An isoleucine on one of the target's helices lies beneath a cluster of binder side chains, with acidic loops and a pair of neighbouring strands nearby. The target is a 3'-5' exoribonuclease from Alphaproteobacteria, or possibly one domain of it, and the binder is a 71-residue minibinder with three helices. Every structure and binding outcome here is computed, not measured.

Target sequence: MKIWFDTEFLEDGKTIKLISIGMVREDGERLYMEAPEAEYLAGSDPWLKANVLPNLRGGPHIFSRDQMAAHIQIFAGPKPEFWAYYASYDWVALCQLYGRMIDLPDGFPMFVRDLQQAIMLSGRGKPPEQTHGTHDALEDALWTRDAWTWLHDSTFGGAGILTSLTGPGFKPLSADPATTATEA

Starting binder: QEVTASELARALANNPDFQEAYASLLKLQKERRSARRRGLELSEESTDRVFELMEQVFELYQKIRRALEAQ

Modelled complex:
């Protein structure tokens, strides 16, 4: 089951503190949750206060970290495939709900798939711009799915990634879906 | 229709079949995590059972979610 996700977090150069998480499954189902301290964390940093705090949904979306871990595992099913855009910190934030990497649920991968890396490797142009809902974890996850769908459009094709990577001096490899550079 | 995580959590908590399957899954997962942390080998039987429970839990979850979305 493919899952596109995004998080909002406070980072201090040492730790990643989860504020919110949004997920979209390939069957269209969605999940959105906030940590109990989300309002406090988003209010403690000027940028988060301006850009993230106004988008928090509060109330029925607030769960303990253990509850968030449980709901994500149930939502994701037995063998999830996780995608995120610039995924490193999002993956750390998700994994920390379970503890160490060895504490991940059975069937969870030991790595995340980074859409930005996939775009770069494809040699394809820029993904569609996000025109609304930025810095909301669920809206950003929906955009990540849409950008993933654009990248894997059958009219573009997987042959593009091999062709883009097979410039002078390379030999073709068996490849997964194409990657395109993004405007970051 | 979008279902909130809170609405879903309540529906799951009130479903006896889901709660029974989920409790069995959590128990087995706890045993498996403990074994992994100790470097113990996990049996094929234990692995088959955990994925069977995960499939059962996931199917019940999907059914409950769809019922809520139909409201």
């Amino acid at each position: 089951m493919k899952i596109w996700f995004d998080t909002e977090f406070l980072e201090d150069g040492k730790t990643i503190k989860l504020i919110s998480i949004g997920m979209v499954r390939e069957d269209g189902e969605r999940l959105y949750m906030e940590a109990p301290e989300a309002e406090y964390l988003a209010g403690s940093d000027p940028w988060l206060k301006a850009n993230v705090l106004p988008n928090l949904r509060g109330g029925p979306h607030i769960f303990s970290r253990d509850q968030m871990a449980a709901h994500i595992q149930i939502f994701a099913g037995p063998k999830p495939e996780f995608w995120a855009y610039y995924a490193s910190y999002d993956w750390v934030a998700l994994c920390q709900l379970y503890g160490r990497m060895i504490d991940l649920p059975d069937g969870f991968p030991m790595f995340v798939r980074d859409l930005q890396q996939a775009i770069m490797l494809s040699g394809r142009g820029k993904p569609p711009e996000q025109t609304h809902g930025t810095h909301d974890a669920l809206e950003d996850a929906l955009w990540t799915r849409d950008a993933w769908t654009w990248l894997h459009d059958s009219t573009f094709g997987g042959a593009g990634i091999l062709t883009s990577l097979t410039g002078p001096g390379f030999k073709p490899l068996s490849a997964d879906p194409a990657t395109t550079a993004t405007e970051a | 229709q979008e279902v909130t995580a809170s609405e879903l959590a309540r529906a799951l908590a009130n479903n006896p079949d889901f709660q029974e399957a989920y409790a069995s899954l959590l128990k087995l997962q706890k045993e498996r995590r403990s074994a992994r942390r100790r470097g113990l080998e996990l049996s094929e039987e234990s692995t088959d059972r955990v994925f069977e429970l995960m499939e059962q839990v996931f199917e019940l979850y999907q059914k409950i979610r769809r019922a809520l979305e139909a409201q």

That isoleucine is the target's I74. Each trial makes one substitution in the current lead, the best binder so far.

## Trial 1: L12M

Is L12M predicted to strengthen or weaken binding to the target? It is predicted to strengthen it greatly. On the binder's first helix, L12 only grazes the target's H71, whereas M12 rests against the target's I74. Methionine's longer, flexible side chain probably reaches a nonpolar surface that leucine cannot. Elsewhere, binder F58 picks up target M1, while binder R33 and V57 loosen their contacts. L12M is carried forward.

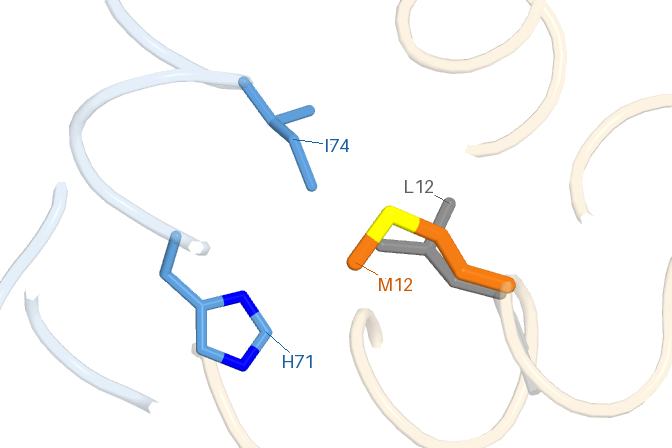
L12M near the target's H71 and I74, with the old side chain in gray, the new one in orange and target residues in blue. Here and below, any dashes link polar atoms that lie close in one sampled model; the text follows the consensus of the predictions, so the two can differ.

## Trial 2: M54V

Does M54V improve, impair or maintain binding? The prediction is that it impairs it. From the third helix, M54 spans the target's P78 and D106, but the shorter valine reaches only P78. Binder F51 also loses P78, and F58 loses target M1, suggesting that methionine's length helps seat this helix. The current lead keeps M54.

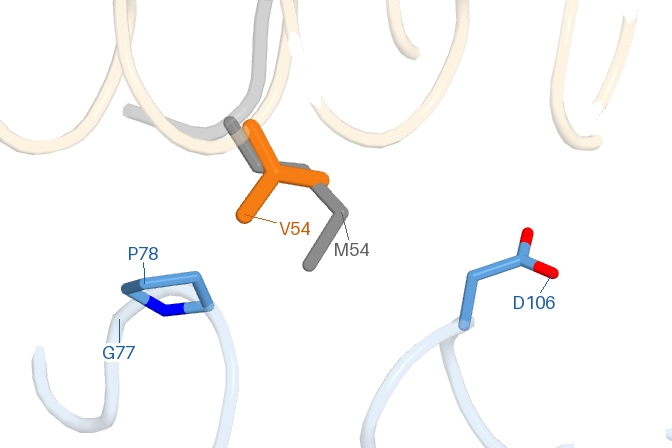
M54V beside the target's G77, P78 and D106.

## Trial 3: F18H

Is the F18H variant a weaker or stronger partner for the target? Much weaker, the modelling suggests. F18, on the second helix, lies against the target's I74. With histidine there, the binder has no reliable predicted placement, so new contacts cannot be read. A smaller, polar ring is plausibly a poor match for isoleucine's hydrocarbon side chain. F18 stays.

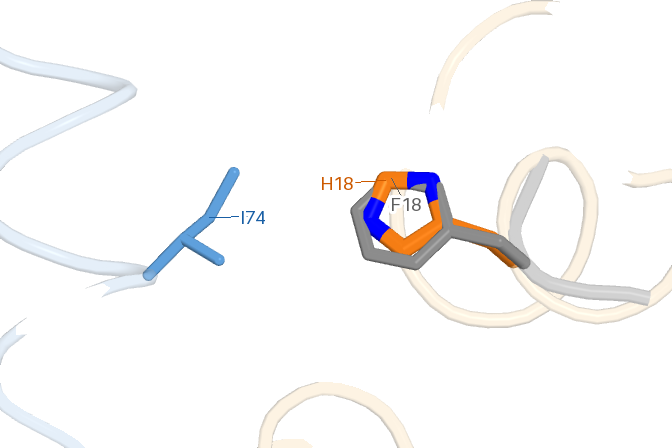
F18H and the target's I74, with the variant laid onto the earlier design's pose.

## Trial 4: Y22F

How does Y22F stack up against the current lead on binding? It is predicted to come out ahead. Y22, on the second helix, touches the target's I74, and F22 keeps that contact while adding the target's A70. Removing the hydroxyl probably lets the ring settle more comfortably on this nonpolar surface. Binder Q62 loses its hydrogen bond to target D27, while binder R33 regains target D103. Y22F joins the current lead.

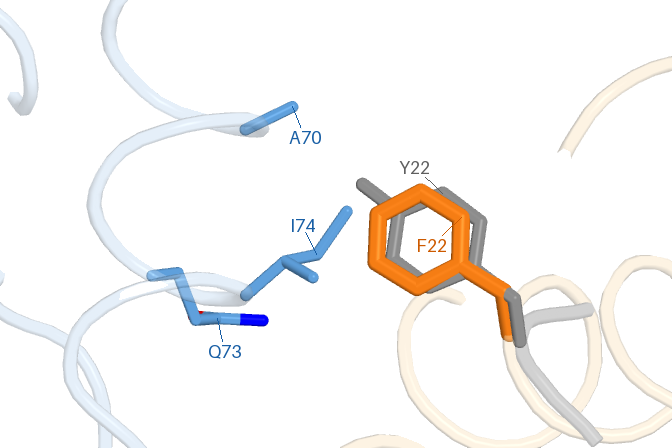
Y22F beside the target's A70, Q73 and I74.

## Trial 5: F18Y

Is F18Y expected to strengthen or weaken binding? It is expected to weaken it sharply. Phenylalanine's contact with the target's I74 gives way to a complex that cannot be modelled with confidence. Both histidine and tyrosine bring polar atoms here, so the position seems to need a purely nonpolar ring, whether for the interface or for the binder's own fold. F18 is retained.

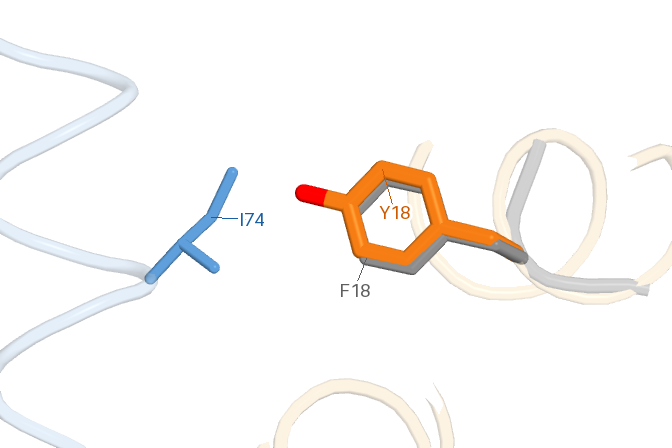
F18Y and the target's I74, with the variant laid onto the earlier design's pose.

## Trial 6: V57S

Will V57S improve, impair or maintain binding? It is predicted to impair it severely. V57, on the third helix, only brushes the target's I74, and serine makes no lasting target contact. So light a touch hardly explains the drop. However, binder Y61 also loses its hold on target R25, and binder R65 its hydrogen bond to the backbone of target R30. Valine may therefore provide nonpolar support that positions the helix. V57 stays.

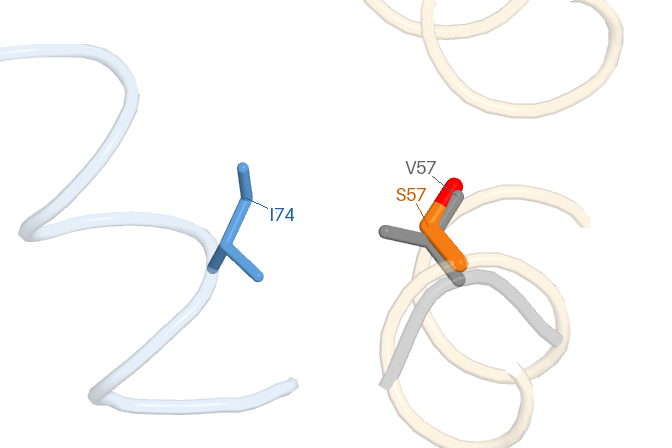
V57S near the target's I74.

## Trial 7: A5V

Does A5V make the binder a weaker or stronger partner? A stronger one, by prediction. On the first helix, A5 touches only the target's F63, whereas V5 also reaches the target's M33 and H71. Valine's extra methyl groups appear to fill space among these side chains, and contacts elsewhere are unchanged. A5V is carried forward.

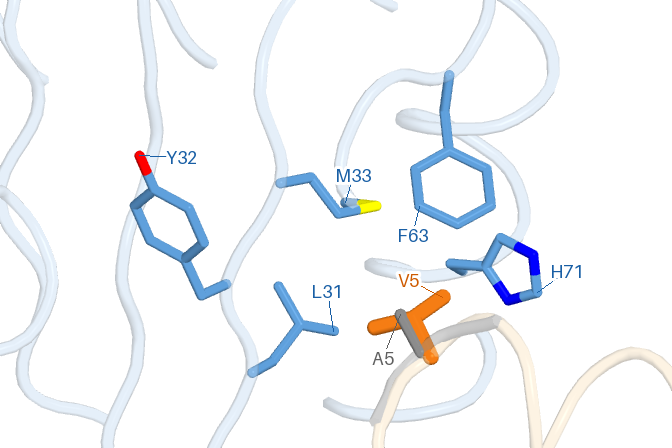
A5V among the target's L31, Y32, M33, F63 and H71.

## Trial 8: V50Y

How does V50Y compare with the current lead? The two are roughly level in predicted binding. Like valine, tyrosine at this third-helix position leans on the target's D106, and it adds a hydrogen bond to the target's Q73. But binder M54 shifts from D106 to target Q73 and G77, and binder Y61 loses its hydrogen bond to target R25. Gains and losses may cancel, and V50 remains.

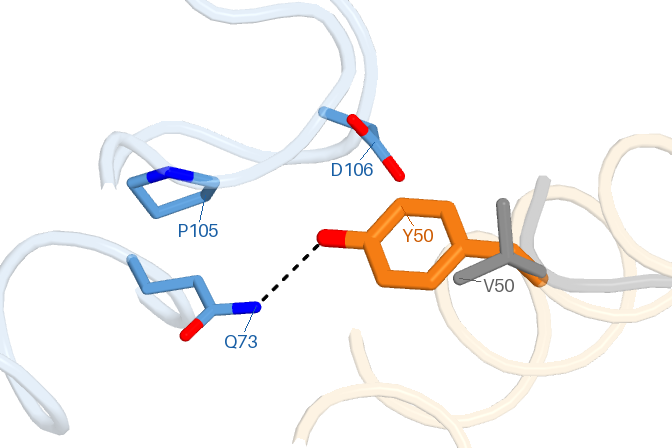
V50Y beside the target's Q73, P105 and D106.

## Trial 9: E69R

Is E69R predicted to strengthen or weaken binding? Neither; predicted binding stays about the same. Near the end of the third helix, E69 sits close to the target's similarly charged E29, and arginine turns that repulsion into a salt bridge. Water may screen charges at this edge of the interface, leaving little to gain. The substitution is not kept.

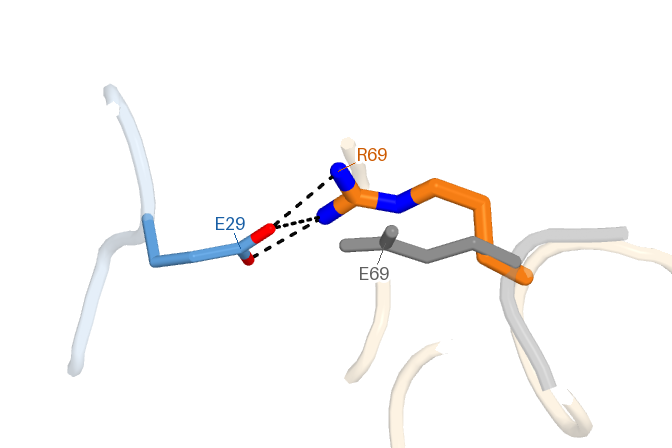
E69R next to the target's E29.

## Trial 10: L28I

Would L28I improve, impair or maintain binding? The modelling suggests it maintains it. Neither leucine nor isoleucine at this second-helix position makes sustained contact with the target, and exchanging such similar side chains probably disturbs little. L28 stays.

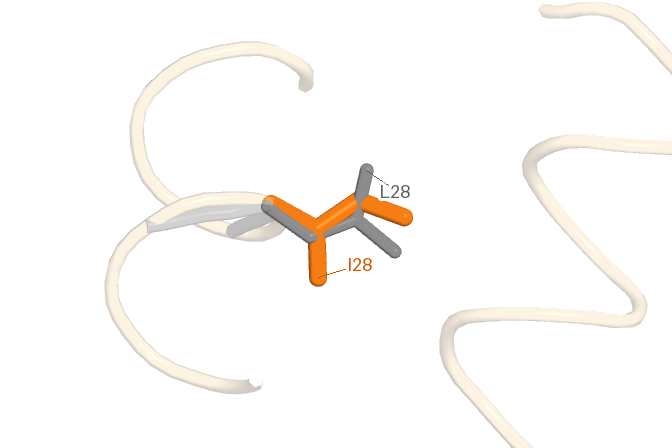
L28I, with no target residue close enough to be drawn.

## Trial 11: S6Y

Is the S6Y variant a weaker or stronger partner? Neither, as far as the prediction shows. S6, on the first helix, skims the target's P60 and F63, while tyrosine rests on P60. Aromatic rings often pair well with proline, but this contact may be too peripheral to matter. The current lead keeps S6.

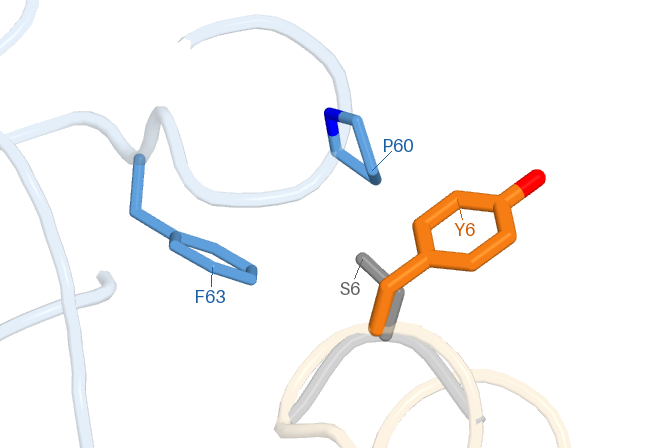
S6Y near the target's P60 and F63.

## Trial 12: R36K

Where does R36K stand against the current lead? Predicted binding is about even. R36, on the second helix, forms a salt bridge with the target's D106, whereas lysine makes only glancing contact with target I102, L104 and D106. The bridge seems dispensable, perhaps because the positive charge remains and binder R32 still pairs with D106. R36 is retained.

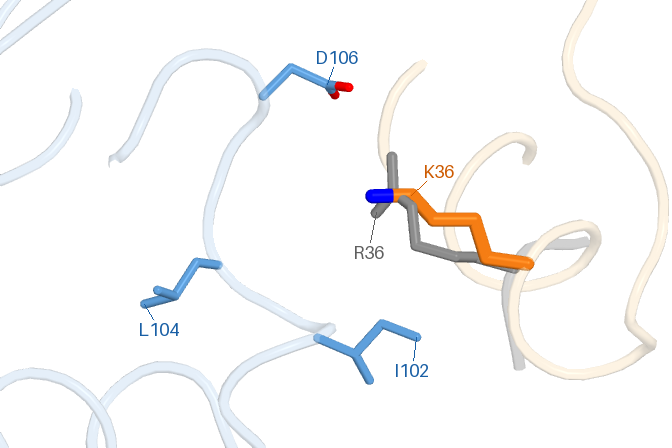
R36K beside the target's I102, L104 and D106.

## Trial 13: R33N

Is R33N expected to strengthen or weaken binding? Neither, with little change predicted. R33, also on the second helix, lies against the target's D103 without forming a salt bridge, and the shorter asparagine just grazes target I102 and D103. That arginine contact evidently contributes little. The current lead is unchanged.

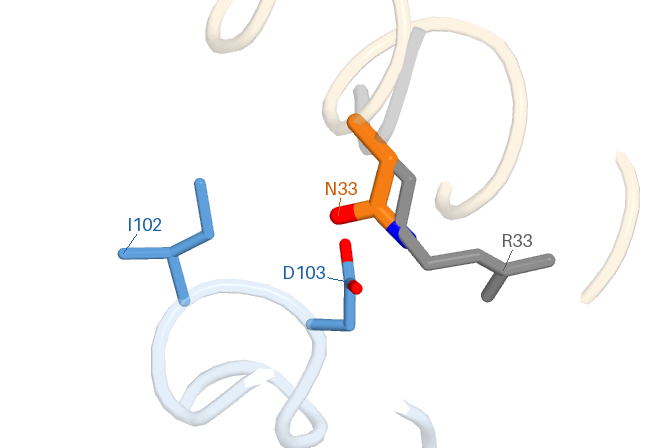
R33N near the target's I102 and D103.

## Trial 14: R32D

Does R32D improve, impair or maintain binding? It is predicted to impair it greatly. From the second helix, R32 forms a salt bridge with the target's D106, and aspartate puts a negative charge beside that acid instead. A new hydrogen bond from binder R36 to the backbone of target L104 does not compensate. Lost attraction and added repulsion probably both contribute, though this trial cannot separate them. R32 stays.

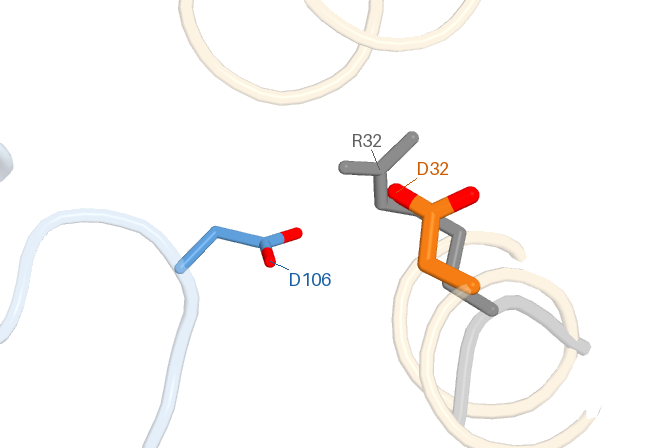
R32D next to the target's D106.

## Trial 15: E69H

Is the E69H variant a weaker or stronger partner? The prediction favors neither. Histidine replaces the repulsion from the target's E29 with a hydrogen bond, while binder Q62 gains a hydrogen bond to target R25 and binder R65 loses its own to the backbone of target R30. As with arginine, a better local match to E29 brings no clear benefit. E69 remains.

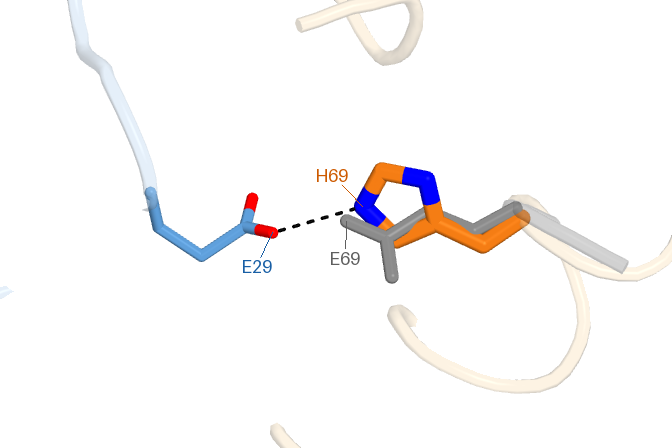
E69H next to the target's E29.

## The final design

The best design overall carries A5V, L12M and Y22F. It is predicted to bind far better than the starting binder, and its interface is modelled with confidence.

Final binder: QEVTVSELARAMANNPDFQEAFASLLKLQKERRSARRRGLELSEESTDRVFELMEQVFELYQKIRRALEAQ

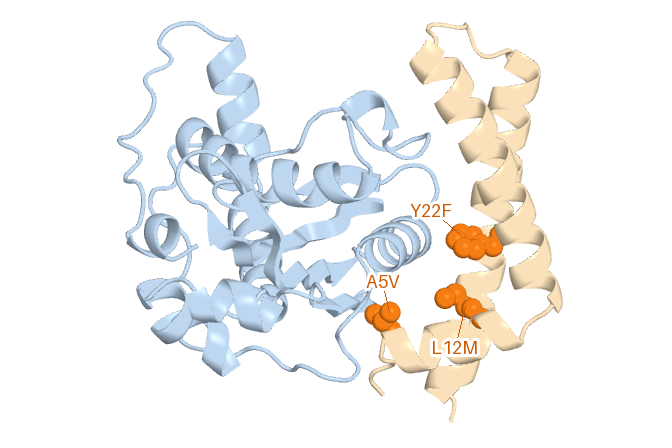
The whole final complex, with the target in pale blue, the binder in pale orange and the side chains that differ from the start as orange spheres.

## What this target wants

The predictions favor nonpolar side chains around the target's I74: a long methionine at binder position 12, phenylalanines at 18 and 22, and valine in support at 57. They also favor valine over alanine at position 5, against target M33, F63 and H71, and a long side chain at 54 to span target P78 and D106. Binder F51, F58, Y61 and R65 form much of the remaining interface, but no trial varies them.

Among charged positions, the predictions favor keeping arginine at 32, opposite the target's D106. Binder positions 6, 28, 33, 36, 50 and 69 tolerate the substitutions tried, and adding a hydrogen bond or salt bridge at 50 or 69 brings no predicted gain. The changes to avoid are polar side chains at 18 or 57, a shorter one at 54, and an acid at 32.